The starting design was a 65-residue minibinder directed at a HutD family protein from an unclassified Flavobacterium.

Target sequence: MNYKIISKNNLKTTTWQGGTTTELYIFPEDTNYQERNFDFRISTAEISLEQSSFTPLPNTNRELMLLEGSIEIIHESHYSKKMNKFDIDSFKGDWKTSAKGTCIDFNIMSKEKYNGKIEALNSESKHKRHLNNTSDFLILYIYKGEILVEIENDIIQLVKGNVLVLNKKVNIEINFTKTSEIIVSKIDIK

Starting binder: MSEKEKIRQEAYEALLKAIEAMPGIMKGYEKLIKRKGKNPEDQETYQDLKTILKIMLRMWGLFDQ

A model of the two together, with the target as the first chain:
């Protein structure tokens, strides 16, 4: 088997002055955020302050998606933009970045030789979704709802808060057994 | 709603109920296998349950048209 399932109860949540951050996955798995020795890290955060600042991270790219709320993200000397649910912003970790507004966000931090992309999937008019996976890592986060995922000969039930980590280039089928919102992270080694 | 559409909706919902039950059935059988130790008949039966669920999911996907 070439996949890992992380249940909601095994996720690490850190509370800080401006909100909470939950780490969904970090690679390599024996690294940590404080030492900055990771290749990529995926997290969600609840931002409770109307004004907030992002930690500068040299040699790191950020892919940020909103899951709830509305913000104005401000990149000093670069640009500003408004973001709503499922909007995505790609920027450099060493930029001076701030935000106005409260939200729940989803973030990929990746070092220079990794490329991260985020996509939101839901159960619109179709209950089965085929994913042609050509990425080195495919990571599913069940934000809302419940799905059955078919991977090769396995069928996996995933519920709210679960994370699936697939480190193999195999296709999967997603079956939306309930109204669901799934956040898909695709990580490639350049 | 036409009679054809009503029959289709009833089939869809019945199939979904069967699909929703399958993970629990498979999990229960997996627990039985662990207690008995591994043998080919128990592993074949578990594989048959997976195949049944795969077929149900394929049939259910046909309603996406």
């Amino acid at each position: 088997m070439n996949y890992k399932i992380i249940s909601k109860n095994n996720l690490k949540t850190t509370t800080w002055q401006g909100g909470t951050t939950t780490e969904l996955y970090i690679f390599p798995e024996d690294t940590n955020y404080q030492e900055r020795n990771f290749d990529f890290r995926i997290s969600t955060a609840e931002i409770s302050l109307e004004q907030s600042s992002f930690t500068p991270l040299p040699n790191t790219n950020r892919e940020l998606m909103l899951l709830e709320g509305s913000i104005e993200i401000i990149h000093e000397s670069h640009y500003s933009k408004k973001m709503n649910k499922f909007d995505i912003d790609s920027f450099k970790g060493d930029w001076k970045t701030s935000a106005k507004g409260t939200c729940i966000d989803f973030n990929i931090m990746s070092k220079e030789k990794y490329n991260g992309k985020i996509e939101a999937l839901n159960s619109e008019s179709k209950h089965k979704r085929h994913l042609n996976n050509t990425s080195d890592f495919l990571i599913l986060y069940i934000y809302k709802g419940e799905i059955l995922v078919e991977i090769e000969n396995d069928i996996i039930q995933l519920v709210k808060g679960n994370v699936l980590v697939l480190n193999k280039k195999v296709n999967i089928e997603i079956n939306f057994t309930k109204t669901s919102e799934i956040i898909v992270s695709k990580i490639d080694i350049k | 709603m036409s009679e054809k559409e009503k029959i289709r909706q009833e089939a869809y919902e019945a199939l979904l109920k069967a699909i929703e039950a399958m993970p629990g059935i498979m999990k229960g059988y997996e627990k039985l296998i662990k207690r008995k130790g591994k043998n080919p008949e128990d592993q074949e039966t578990y594989q048959d349950l997976k195949t049944i669920l795969k077929i149900m999911l394929r049939m259910w996907g046909l309603f996406d048209q």

Two binder helices lay against target strands and loops. On helix 1, Tyr12, Leu16 and Pro23 touched the target's His127, Thr177 and Gln157, respectively. On helix 2, Leu53 and Leu57 covered the target's Leu148 and Ile155, Lys50 formed a salt bridge with its Asp154, and Asp64 hydrogen-bonded to its His127 and nearby backbone. Below, residues numbered up to 65 are the binder's, and higher numbers are the target's.

Every structure and outcome here was computed, and none was measured. Each step was compared with the baseline, the best design up to that point.

## Step 1: L16Y/G61M

L16Y/G61M was predicted to be neutral and was not kept. Tyr16 added a hydrogen bond to the Thr177 backbone, and Met61 reached His127 and Lys128, where glycine had made little contact. However, Tyr12 lost His127, and Leu57 lost Glu150 and Ile155, perhaps cancelling those gains.

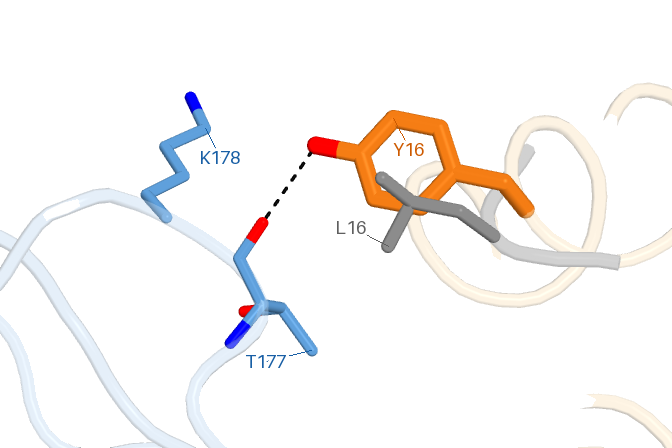
L16Y near Thr177 and Lys178, with the old side chain gray, the new one orange and target residues blue. These views use one predicted model apiece and draw its polar contacts as dashes; the discussion ignores those that don't recur across predictions.

## Step 2: P23M/L57E

P23M/L57E ranked far worse, and the binder could not be placed reliably. Pro23 had rested on Gln157, while Leu57 had nestled among Leu148, Glu150, Ile155 and Asn175. A carboxylate beside hydrophobic side chains and another acid was a likely cause, although the changes were not separated.

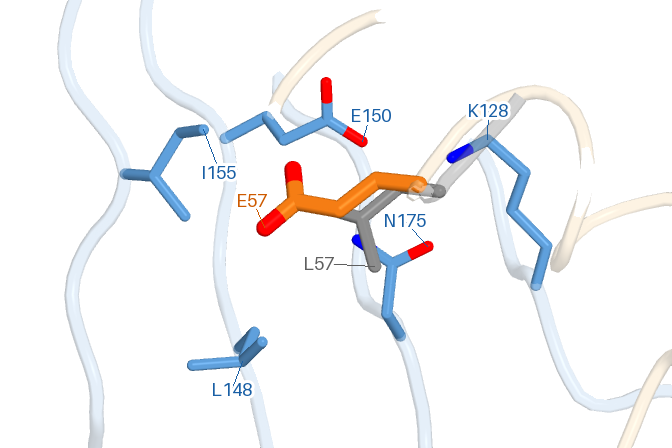
L57E laid onto the earlier pose, near Leu148, Glu150, Ile155 and Asn175.

## Step 3: K54R/W60L

K54R/W60L was predicted to boost binding and became the baseline. Lys54 had leaned on Asn153 and Ile155, whereas Arg54 hydrogen-bonded to the Asn153 backbone, a good use for a guanidinium group. Leu60 kept tryptophan's contact with His127 but gave up Phe176 and Thr177. The smaller side chain may have let the helix settle, since the Leu57 backbone gained a hydrogen bond to Lys128. Either change could have supplied the benefit.

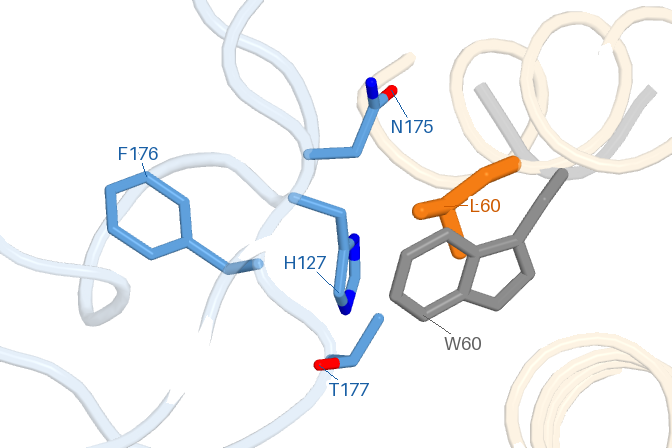
W60L beside His127, Asn175, Phe176 and Thr177.

## Step 4: Y12A/L16A

Y12A/L16A ranked worse. Ala12 hardly reached His127, against which the tyrosine ring had lain, while Ala16 still touched Thr177. Ile19 and Glu20 also engaged Thr177, but helix 2 lost contacts with Leu148, Ile155 and Lys128. Removing the ring plausibly cost more than shortening the leucine.

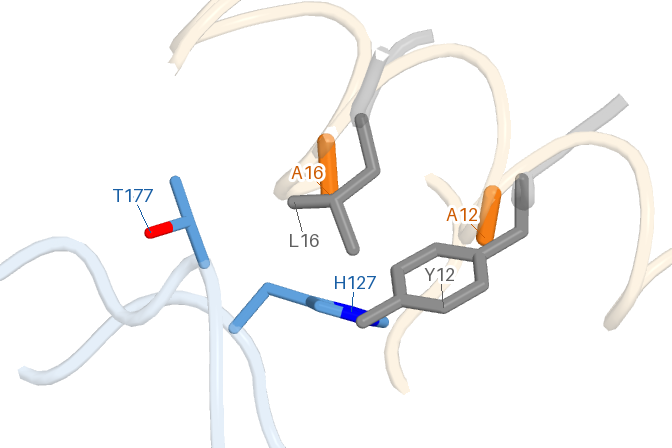
Y12A and L16A with His127 and Thr177.

## Step 5: A11Q/D48N

A11Q/D48N left the ranking essentially unchanged and was set aside. Neither position contacted the target consistently, before or after. The hydrogen bond between the Leu57 backbone and Lys128 disappeared, suggesting that it contributed little.

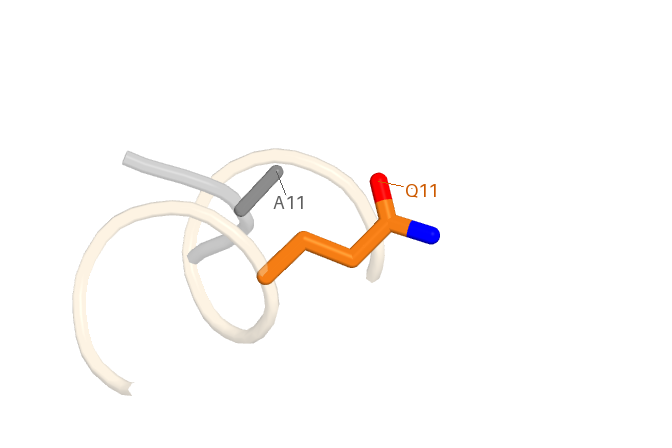
A11Q, with no target residue close enough to draw.

## Step 6: L53Q/R54K

L53Q/R54K was predicted to diminish binding sharply. Gln53 retained leucine's contact with Ile155 but lost Leu148. The restored Lys54 lay against Ile155 without arginine's bond to the Asn153 backbone, and Lys50 lost its own contact with Ile155. A polar amide probably suited this hydrophobic patch poorly, and the missing hydrogen bond may have added to the cost.

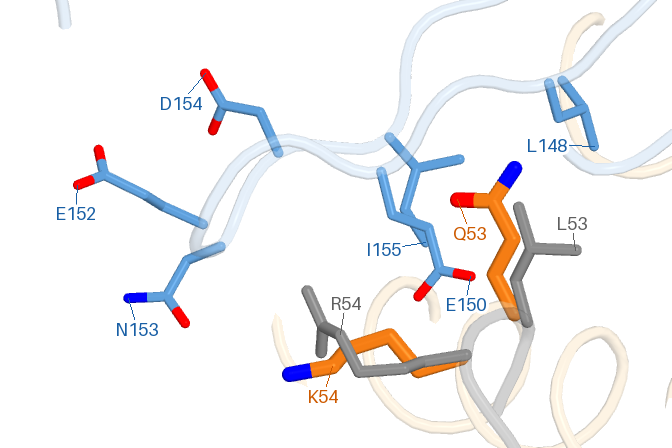
L53Q and R54K near Leu148, Asn153, Asp154 and Ile155.

## Step 7: L16A/E20D

L16A/E20D ranked better and was carried forward as the baseline. Glu20 had only grazed Thr177, but the shorter Asp20 hydrogen-bonded to it and formed a salt bridge with Lys178. Ala16 stayed on Thr177 and Ile19 joined it; Leu60 gained Lys128, while Leu53 lost Leu148. Alanine may have made room for the aspartate to approach the loop, though neither change was tested alone.

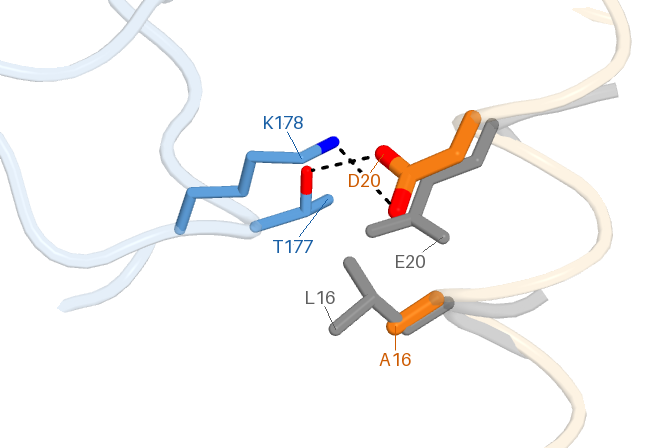
L16A and E20D beside Thr177 and Lys178.

## Step 8: A16S/D64S

A16S/D64S was predicted to be strongly deleterious, and the binder shifted position. Asp64 had touched Lys126 and hydrogen-bonded to the His127 side chain and the backbones of His127 and Lys128; Ser64 held no lasting contact. Ser16 and Asp20 now bonded to Lys126, while Tyr12 left His127 and helix 1 lost contacts with Thr177. Serine, shorter and uncharged, probably could not replace the carboxylate as an anchor, though A16S may have contributed.

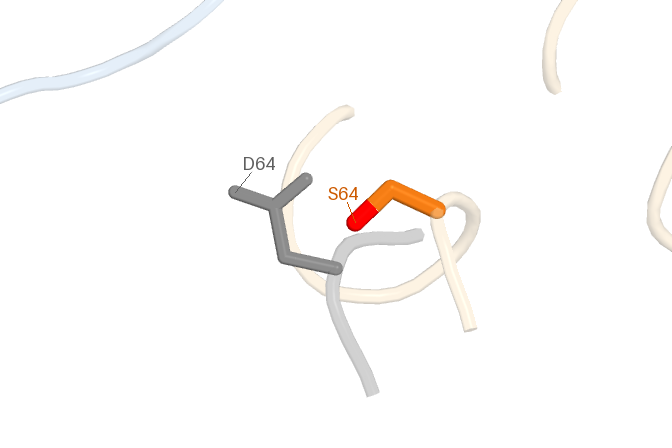
D64S with the old binder laid onto the new pose and no target residue close enough to draw.

## Step 9: Y12F/R54F

With Y12F/R54F, the design ranked far worse and had no dependable pose. In the baseline, Tyr12 both touched and hydrogen-bonded to His127, and Arg54 bonded to the Asn153 backbone. A phenylalanine side chain can make neither bond, so either loss might have been responsible.

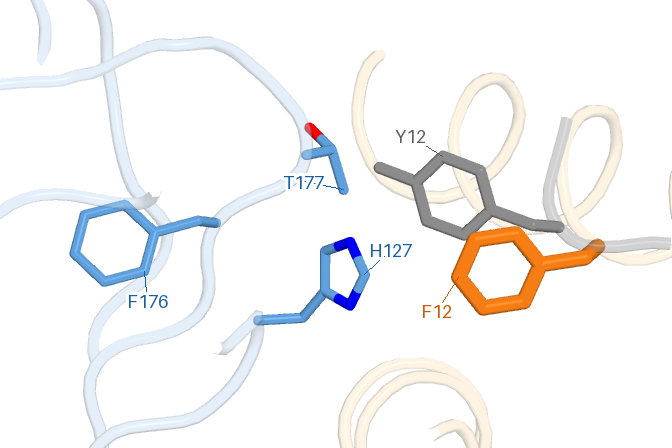
Y12F laid onto the earlier pose, near His127, Phe176 and Thr177.

## Step 10: A11Q/E44K

A11Q/E44K was predicted to be neutral, and the baseline stood. Both positions remained outside the interface, which probably explained why even a charge reversal was tolerated.

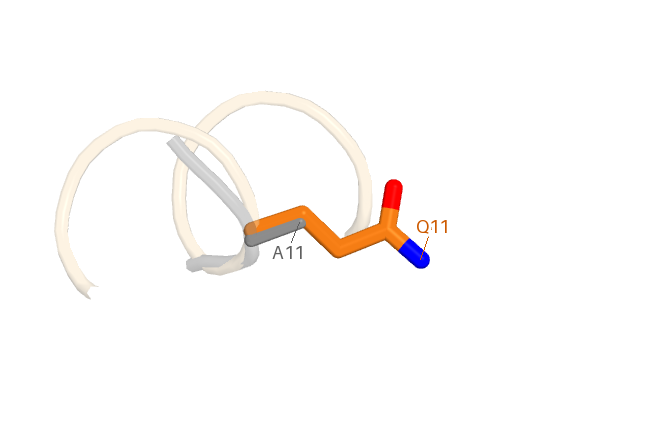
A11Q, with no target residue within drawing range.

## Step 11: P23V/I55M

P23V/I55M ranked level with the baseline and was not adopted. Val23 traded proline's contact with Gln157 for a hydrophobic one with Leu148, and position 55 stayed clear of the target. Tyr12 gained a bond to the Phe176 backbone, while Leu60 moved from His127 and Lys128 to Asn175. These exchanges apparently balanced out.

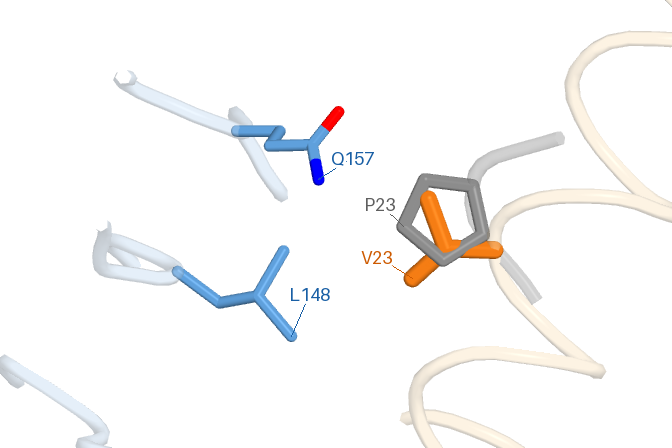
P23V beside Leu148 and Gln157.

## Step 12: Y12A/I33M

Y12A/I33M was predicted to diminish binding greatly. Ala12 lost both the packing and the hydrogen bond with His127. Although Arg54 gained Ile155, Lys50 lost a bond to the Asn153 backbone and Leu60 lost Lys128. Position 33 made no persistent contact with either side chain, making the tyrosine the likelier explanation.

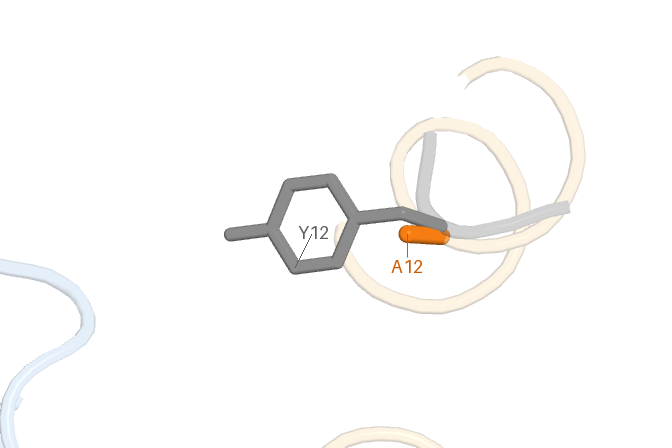
Y12A with the old binder laid onto the new pose and no target residue near enough to draw.

## Step 13: E10K/I33M

E10K/I33M ranked about the same as the baseline, which was retained. Neither position engaged the target before or after. The tolerance of Met33 here strengthened the inference that Y12A had caused the previous decline.

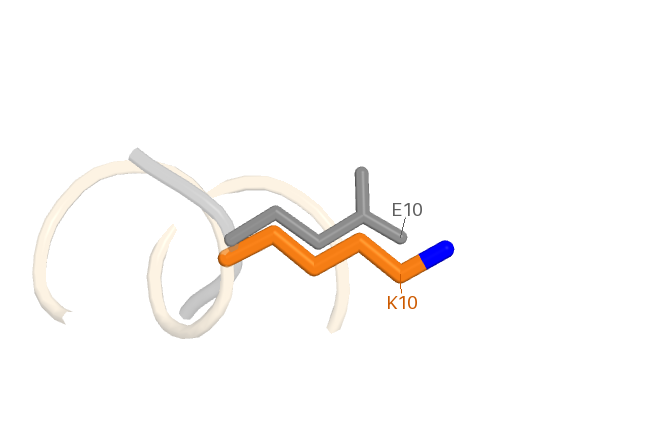
E10K, with no target residue close enough to show.

## Step 14: Y12L/D64N

Y12L/D64N ranked far worse, with no trustworthy placement of the binder. Both original residues had hydrogen-bonded to His127. Leucine lacks tyrosine's hydroxyl, and asparagine replaces a charged acceptor with a neutral amide, so two holds on the same loop were probably weakened together.

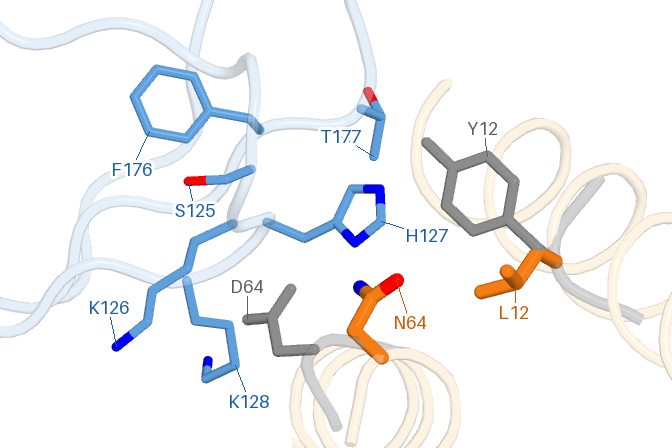
Y12L and D64N laid onto the earlier pose, near Lys126, His127, Lys128 and Thr177.

## Step 15: Y12L/D20Q

Y12L/D20Q was predicted to be deleterious. Leu12 touched His127 but could not hydrogen-bond to it. Gln20 bonded to the side chain and backbone of Thr177 but lacked aspartate's salt bridge with Lys178. Ile19 and Leu53 gained Leu148, and Leu60 lost Lys128. The new contacts apparently did not make up for those lost.

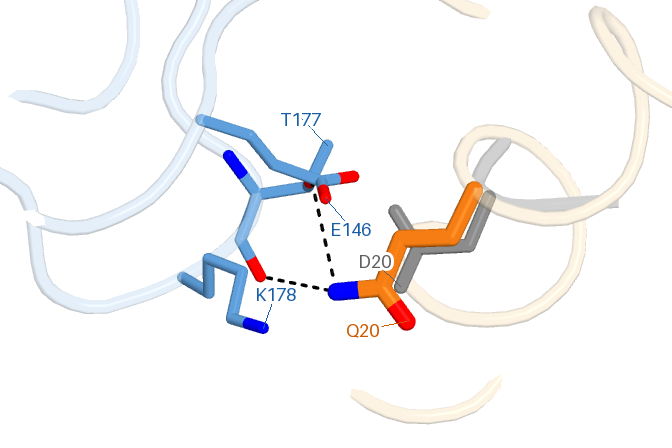
D20Q near Glu146, Thr177 and Lys178.

## The resulting design

The best design came from step 7 and carried L16A/E20D/K54R/W60L. It ranked far better than the start, with a confidently predicted interface.

Final binder: MSEKEKIRQEAYEALAKAIDAMPGIMKGYEKLIKRKGKNPEDQETYQDLKTILRIMLRMLGLFDQ

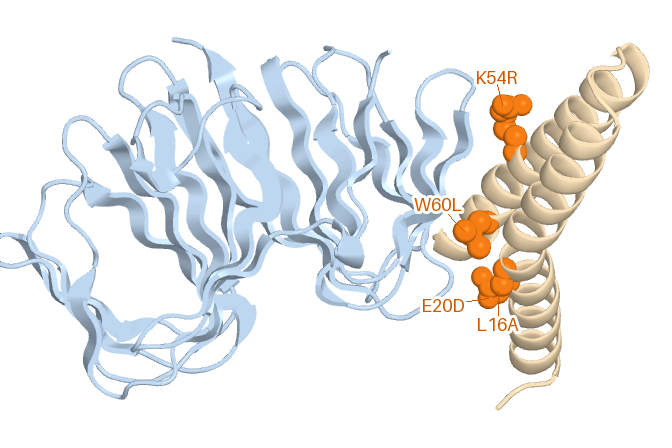
The final complex, with the target pale blue, the binder pale orange and side chains that differ from the start as orange spheres.

The predictions favored a hydrophobic center flanked by polar anchors. The binder's Leu53 and Leu57 covered the patch around the target's Ile155, and variants placing polar or acidic residues there ranked far worse. The target's His127 loop appeared to need a hydrogen-bonding aromatic at binder position 12 and a carboxylate at 64, since every variant replacing Tyr12 or Asp64 ranked lower.

The favored design also set a small Ala16 and an acidic Asp20 against the target's Thr177 and Lys178, Lys50 and Arg54 against its Asn153 and Asp154, and a compact Leu60 against its His127. Because changes came in pairs, these individual preferences remained inferences. The predictions argued against stripping the anchors of their charge or hydrogen-bonding groups, and showed no gain from the surface changes tried away from the interface.